A lone tryptophan, flanked by a histidine and a valine, stood out at this site on a bacterial SnoaL-like domain-containing protein. Around it, the strands of a sheet offered a patch of valines, isoleucines and leucine, rimmed by charged side chains. The starting design, a 65-residue minibinder, laid two helices across that surface.

Target sequence: MVFQKFIDGIDTAFRDGDAGVDGKFAEARNVGILRDQYQALSRGDLDAAVELFHEDVELEITGPPAVPFLGRWRGRLDVKDAIQRNFGMLDAQTPEVHSVVAQGDLVVVVAHEQGRIRATGTPYSIHWVQIFTFRDGKLVRMREIVDGYAVESSIV

Starting binder: MSEELTEEEKEEERERKRRQYRELRKVVKELKEELEEADGESEEEEAERMKKNAKKLFKIAREDD

Predicted starting complex, target first:
């Protein structure tokens, strides 16, 4: 339910930007694939998500050292395992879309996310940019840059 | 007073969103060109460049808060 609002926000942000009006079908198709990716992840269907990955898929997440899900992974299996582990660290994830931009083979999503670290119950609040590269109708690179405000663990 | 936005107010909001999108698209175009260039950039230099690009995107995307 919370992720459905985020997924609907992907469509809204893209449409409000008039990106589809200029007739770039490949860009609109890539946004649609990304929406499908988010949908699969939101229901925990990692097998469906993997079907959208290129064989050479890479995932990179960078940000402040305190962020517990940073790293780099390559290959469909390793990326799938990384996503599963990272989602397992987090609870009550509530992402909100700020913007979606398609340009050529890239789709960029800018968002704010709130949630809780599952192991400690510590709340977090972060902003992130996700940059997706498409090749042959598949996700070939997923890069996330986390930049935001995190609540210190000393807050009960 | 009306409980709804006027048609003029709705049009102004759409125009603002289109300007924001065009600005974001320019930054993403620059990012795409940087990612396609073959250079001898170190991992540290690449990370700093991506952080700079992310900050530009955040600033533009959040201006309407």
């Amino acid at each position: 339910m919370v992720f459905q609002k985020f997924i609907d926000g992907i469509d809204t942000a893209f449409r409000d930007g008039d990106a589809g009006v200029d007739g770039k079908f490949a860009e609109a198709r890539n946004v649609g694939i990304l929406r499908d990716q988010y949908q699969a992840l939101s229901r925990g269907d990692l097998d469906a998500a993997v079907e959208l990955f290129h064989e050479d898929v890479e995932l990179e997440i960078t940000g402040p050292p305190a962020v517990p899900f940073l790293g780099r992974w390559r290959g469909r299996l390793d990326v799938k395992d990384a996503i599963q582990r990272n989602f397992g660290m987090l609870d009550a994830q509530t992402p909100e879309v700020h913007s979606v931009v398609a340009q050529g083979d890239l789709v960029v999503v800018v968002a704010h996310e709130q949630g809780r670290i599952r192991a400690t119950g510590t709340p977090y609040s972060i902003h992130w940019v996700q940059i997706f590269t498409f090749r042959d109708g598949k996700l070939v690179r997923m890069r996330e840059i986390v930049d935001g405000y995190a609540v210190e663990s000393s807050i009960v | 007073m009306s409980e709804e936005l006027t048609e003029e107010e709705k049009e102004e909001e759409r125009e603002r969103k289109r300007r924001q999108y065009r600005e974001l698209r320019k930054v993403v175009k620059e990012l795409k060109e940087e990612l396609e260039e073959a250079d001898g950039e170190s991992e540290e230099e690449e990370a700093e460049r991506m952080k700079k690009n992310a900050k530009k995107l955040f600033k533009i995307a959040r201006e309407d808060d």

All the structures and binding changes described here were predicted by computation, not observed in an experiment.

The binder's first helix ran over the target's V101, Q103 and L106, while its second crossed the strand from H127 to V129 and reached R143. Each round made one change to the parent sequence, meaning the best design up to that point, and was judged against it.

V to I at position 28, in the first helix, was predicted to be unfavorable for binding. The valine had nestled among the target's V101, Q103, L106 and V108, and with isoleucine the model could not place the binder reliably. A site so enclosed probably had no room for another carbon, so the valine stayed.

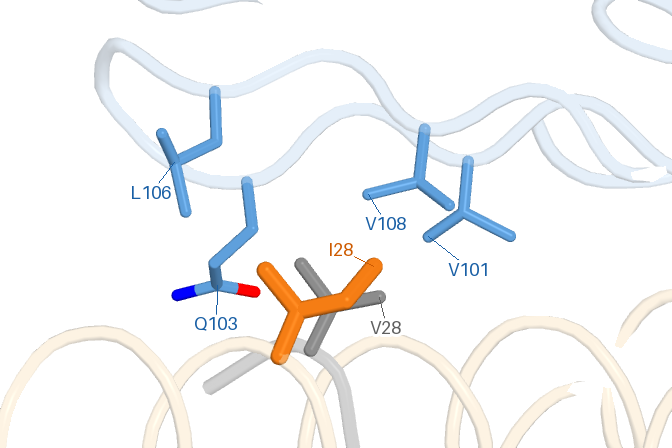
V to I at position 28 beside the target's V101, Q103, L106 and V108, with the old side chain in gray, the new one in orange and target residues in blue. The close-ups each come from a single predicted structure, whose polar contacts are dashed; the text follows the consensus of the predictions, so the two can differ.

With L to M at position 57, in the second helix, predicted binding went down. Leucine had rested against the target's V129, whereas the methionine variant gave no trustworthy complex. Both side chains are hydrophobic, so the compact, branched shape of leucine may have been what suited this spot.

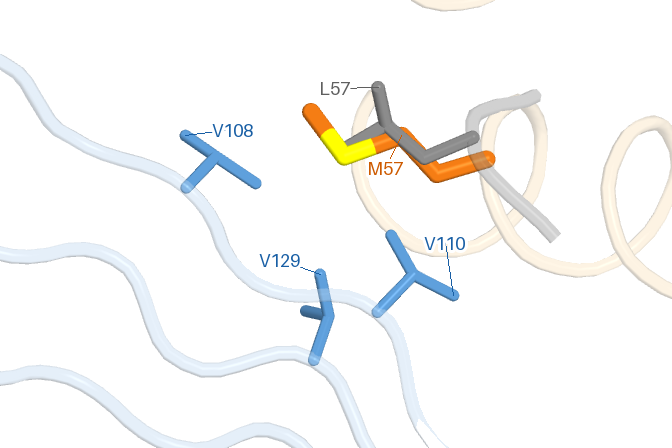
L to M at position 57, with the target's V108, V110 and V129.

The variant with D to E at position 65, the binder's last residue, was modelled as a stronger binder than the parent sequence. The aspartate had only grazed the target's H98, and the longer glutamate, carrying the same charge, made no lasting contact at all. The contacts did not explain the gain, but the change was carried forward.

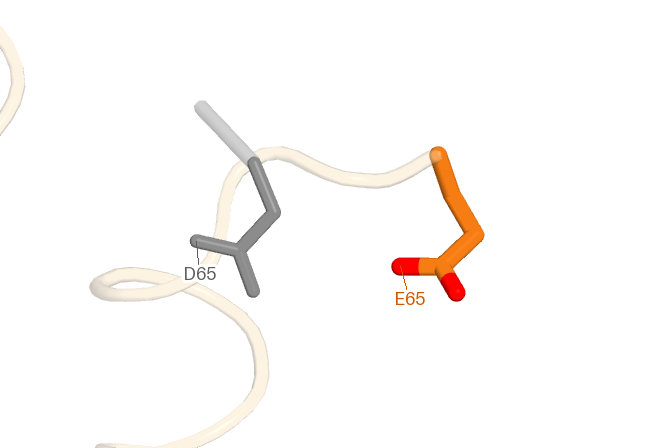
D to E at position 65, with the old binder laid onto the new pose and no target residue near enough to draw.

Introducing R to I at position 22, in the first helix, impaired predicted binding. Old and new side chains alike just brushed the target's V21, leaving no clear cause at the interface. Possibly a largely exposed position was better served by a charged, helix-friendly arginine, which was retained.

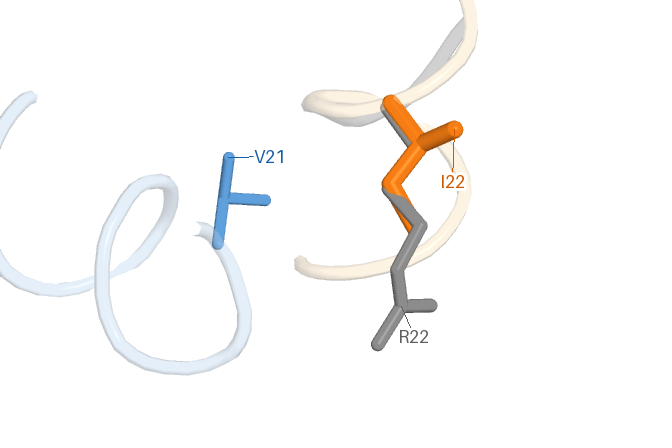
R to I at position 22, near the target's V21.

F to M at position 58, in the second helix, was roughly neutral for predicted binding. The phenylalanine had lain across the target's V110, H127, W128, V129 and D147, and methionine reached all of these except V110. A flexible hydrophobic chain could apparently stand in for the ring, but with nothing gained the parent sequence kept phenylalanine.

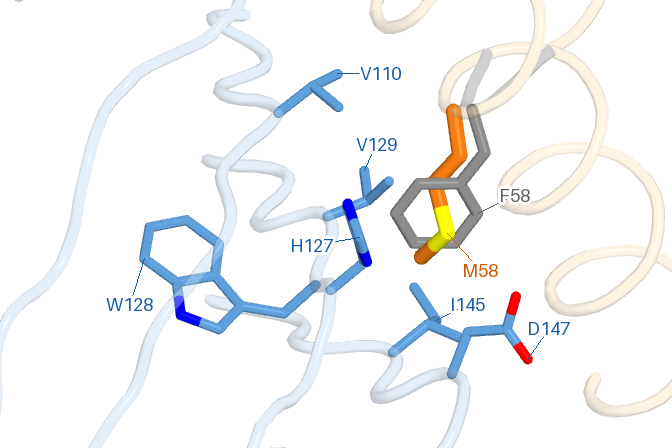
F to M at position 58, among the target's V110, H127, W128, V129, I145 and D147.

When L to F at position 31 was applied to the first helix, computed binding fell. Leucine had leaned on the target's I131, and phenylalanine did the same without finding another partner. The rigid ring presumably added bulk that this part of the sheet could not use, and the change was dropped.

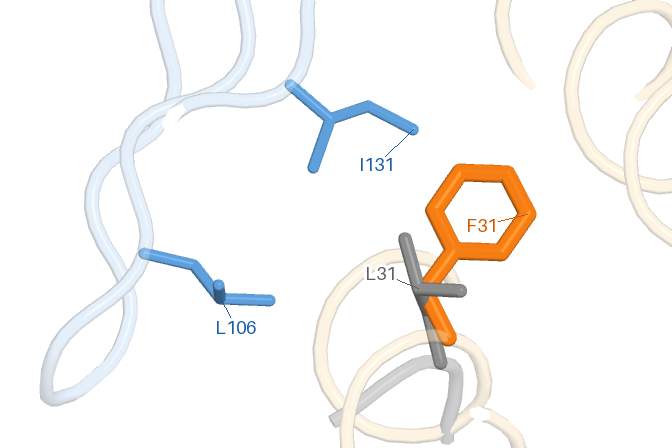
L to F at position 31, with the target's L106 and I131.

Y to F at position 21, also in the first helix, gave a binder predicted to be stronger than its parent. Tyrosine had contacted the target's G17, D18 and V101 and hydrogen-bonded to the backbone of A102. Phenylalanine, lacking the hydroxyl, kept only G17 and V101.

The surrounding contacts shifted as well. The binder's K32 picked up the target's Q103 and G104, and its A61 met H98. Meanwhile its L24 left V101, and its R25 lost both a salt bridge to E27 and a hydrogen bond to the A102 backbone. Perhaps the hydroxyl had cost more to bury than its bond repaid, or its removal let the helices settle differently. This variant became the parent sequence.

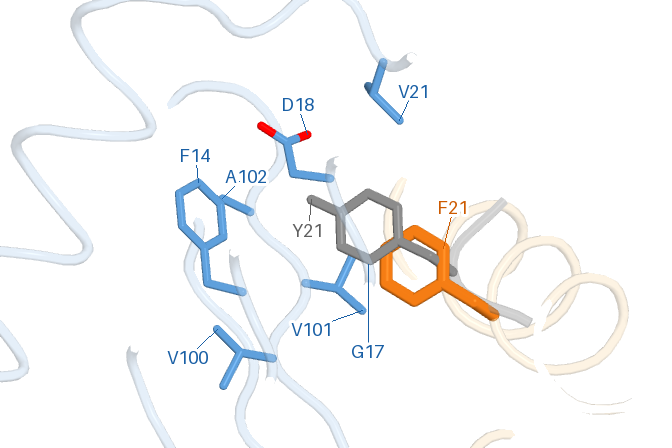
Y to F at position 21, with target residues including G17, D18, V101 and A102.

Back in the second helix, F to Y at position 58 severely impaired predicted binding. In this parent the phenylalanine touched the target's H127, W128, V129, I145 and D147, but tyrosine held only H127, to which it formed a hydrogen bond. Elsewhere the binder's K55 paired with the target's D147 and its A61 reached V110, without making up the loss. The hydroxyl seemed to have drawn the ring out of its hydrophobic seat.

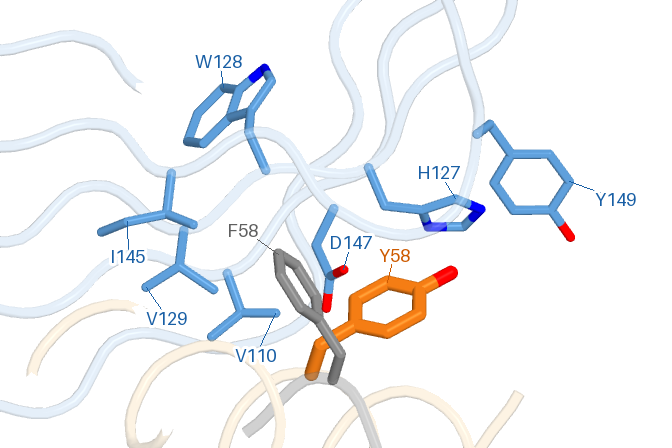
F to Y at position 58, with target residues including H127, W128, V129, I145 and D147.

F to I at position 58 was strongly unfavorable for computed binding. Isoleucine kept the target's H127, V129 and D147 but missed W128 and I145. The binder's A61 gained V110, while its L31 slipped off L106. Read alongside methionine and tyrosine, this suggested that the position needed a nonpolar side chain long enough to reach the target's W128. Phenylalanine remained.

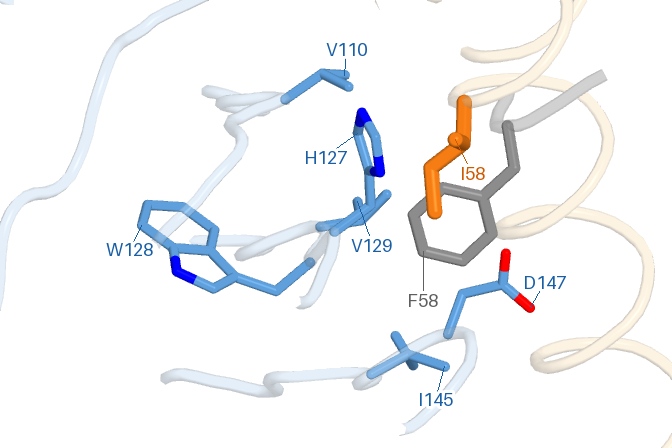
F to I at position 58, against the target's V110, H127, W128, V129, I145 and D147.

With L to V at position 35, late in the first helix, predicted binding dropped sharply. Leucine had covered the target's L106, and the valine variant could not be docked with any certainty. Valine is shorter and less comfortable in a helix, so either lost reach or a less stable helix could have been responsible.

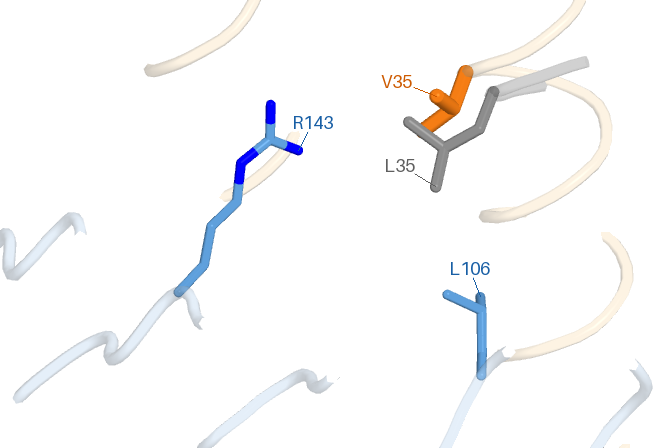
L to V at position 35, with the target's L106 and R143.

The variant carrying A to M at position 54, in the second helix, was modelled as weaker than the parent sequence. Alanine had touched the target's I145, and methionine extended that to V129 and I131. Yet three contacts along the binder's first helix disappeared: R25 with the target's V101, L31 with L106, and K32 with G104. The larger side chain may have propped that helix away from the sheet, so alanine stayed.

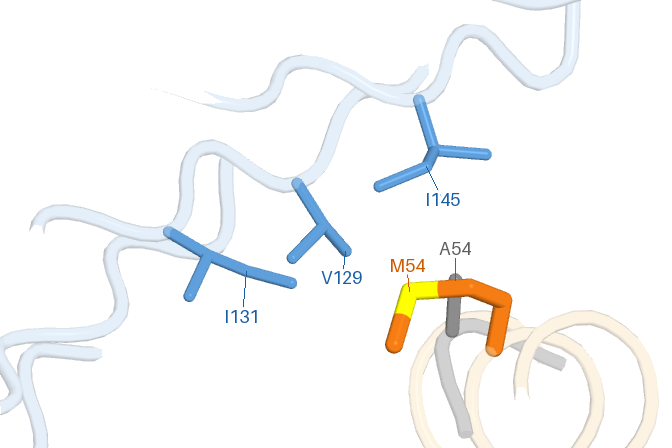
A to M at position 54, over the target's V129, I131 and I145.

Introducing R to K at position 25, in the first helix, improved predicted binding. By this stage the arginine only rested on the target's V101. Lysine kept that contact and added hydrogen bonds to Q103 and the backbone of A102. The binder's F21 also gained the target's D18, although its K32 lost G104. The small amino group probably fitted this polar niche more easily than a broad guanidinium, and the change joined the parent sequence.

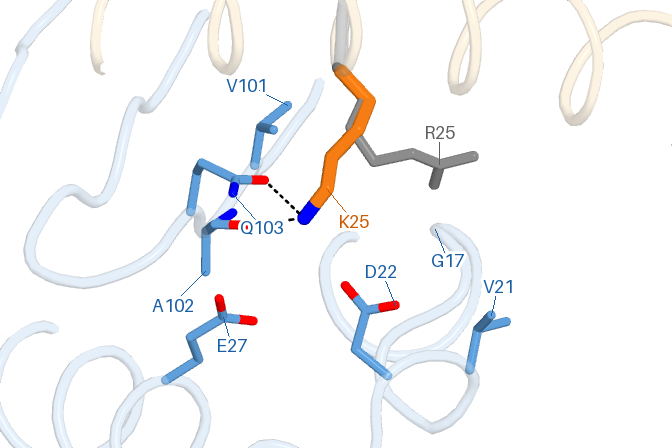
R to K at position 25, with target residues including E27, V101, A102 and Q103.

E to P at position 43, near the start of the second helix, was about neutral for predicted binding. Glutamate had lain against the target's R72, whereas proline had no consistent partner. That peripheral contact seemed to contribute little, and proline is often tolerated in a helix's first turn. The parent sequence was left as it was.

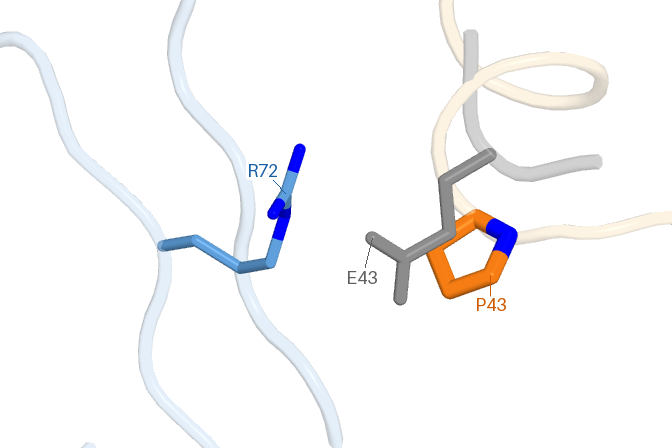
E to P at position 43, near the target's R72.

When M to E at position 50 was applied to the second helix, computed binding fell steeply. Methionine had stacked against the target's R143, but glutamate merely skimmed R143 and I145, forming no salt bridge. The binder's L31 also lost the target's L106, and its A54 lost V129. Despite the nearby positive charge, this position appeared to need hydrophobic packing, and methionine was kept.

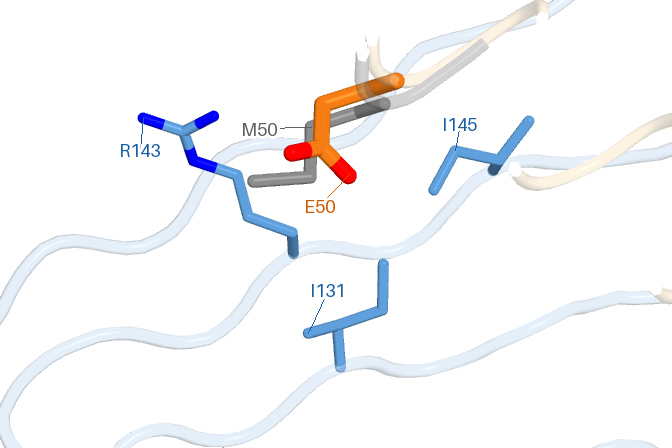
M to E at position 50, with the target's I131, R143 and I145.

The variant with R to H at position 62, late in the second helix, was predicted to be neither clearly stronger nor weaker than its parent. Arginine had both touched and hydrogen-bonded to the target's H127, while histidine kept the touch alone. The bond was probably too exposed to be worth much. Arginine stayed in place.

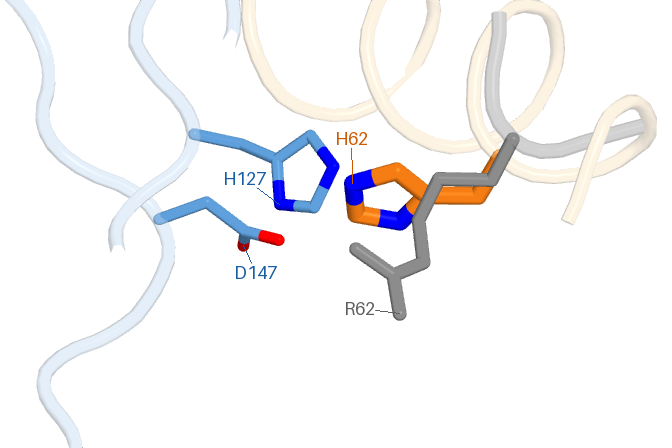
R to H at position 62, beside the target's H127 and D147.

Introducing A to R at position 47, in the second helix, improved modelled binding. Alanine had made no regular contact, but arginine stretched to the target's E60 and T62 and formed a salt bridge with E60. It also came close to the target's positive R72, and the binder's E46 now sat near the negative E60. The new pairing and packing apparently outweighed both repulsions, and this became the parent sequence.

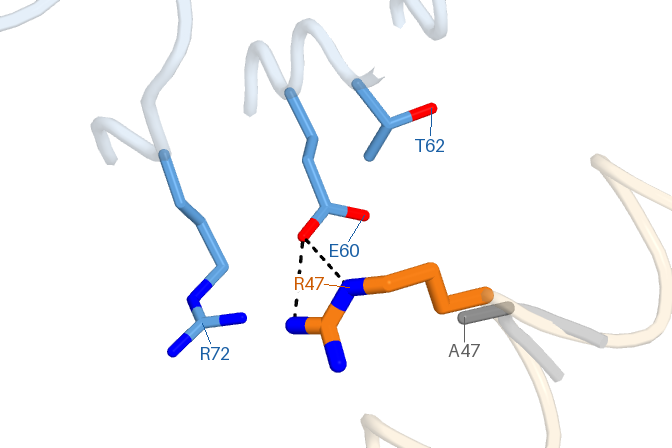
A to R at position 47, with the target's E60, T62 and R72.

E to W at position 46, next door on that helix, was highly unfavorable for predicted binding. Although close to the target's E60, the glutamate had formed salt bridges with R141 and R143 and lain against the latter. With tryptophan, no dependable arrangement of the complex emerged. Losing the charge, adding a bulky ring, or both could have been the cause, and the change was discarded.

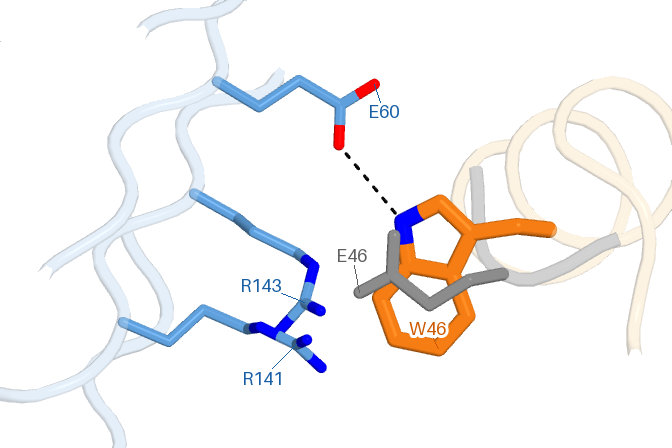
E to W at position 46, facing the target's E60, R141 and R143.

With Q to H at position 20, in the first helix, predicted binding went down. Glutamine had made only glancing contact with the target's H98, and histidine held none. The binder's D64 gained H98, while its M50 lost the target's I131. That lost hydrophobic contact may have mattered, though the link to position 20 was unclear, and glutamine was retained.

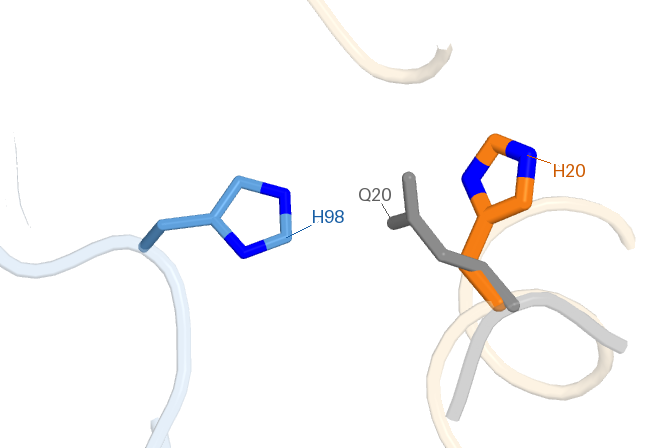
Q to H at position 20, near the target's H98.

The best design overall therefore carried four changes: Y to F at position 21, R to K at position 25, A to R at position 47 and D to E at position 65. It was predicted to bind far better than the starting design, and its interface was modelled with confidence.

Final binder: MSEELTEEEKEEERERKRRQFRELKKVVKELKEELEEADGESEEEERERMKKNAKKLFKIAREDE

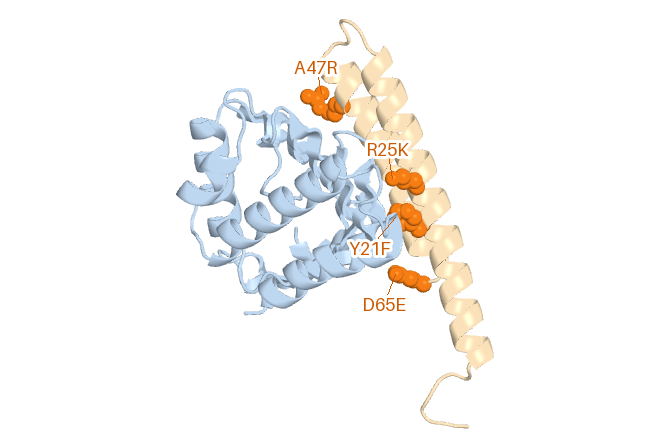
The whole final complex, with the target in pale blue, the binder in pale orange and the side chains that differ from the start as orange spheres.

For this target, the predictions favored a closely fitted hydrophobic center. On the binder's first helix, that meant phenylalanine at 21 against the target's G17 and V101, valine at 28 between V101 and V108, and leucines at 31 and 35 over I131 and L106. On the second, it meant methionine at 50 against I131 and R143, a small alanine at 54, leucine at 57 on V129, and phenylalanine, or possibly methionine, at 58 reaching W128.

At the rim, they favored polar side chains with matching partners: lysine at 25 for the target's Q103, A102 backbone and D18, glutamate at 46 for R141 and R143, and arginine at 47 for E60. Positions 43 and 62 looked more forgiving. The changes they argued against were extra bulk at 28, 31, 46 or 54, shorter branched side chains at 35 or 58, methionine at 57, a hydroxyl on the ring at 21 or 58, and a negative charge at 50.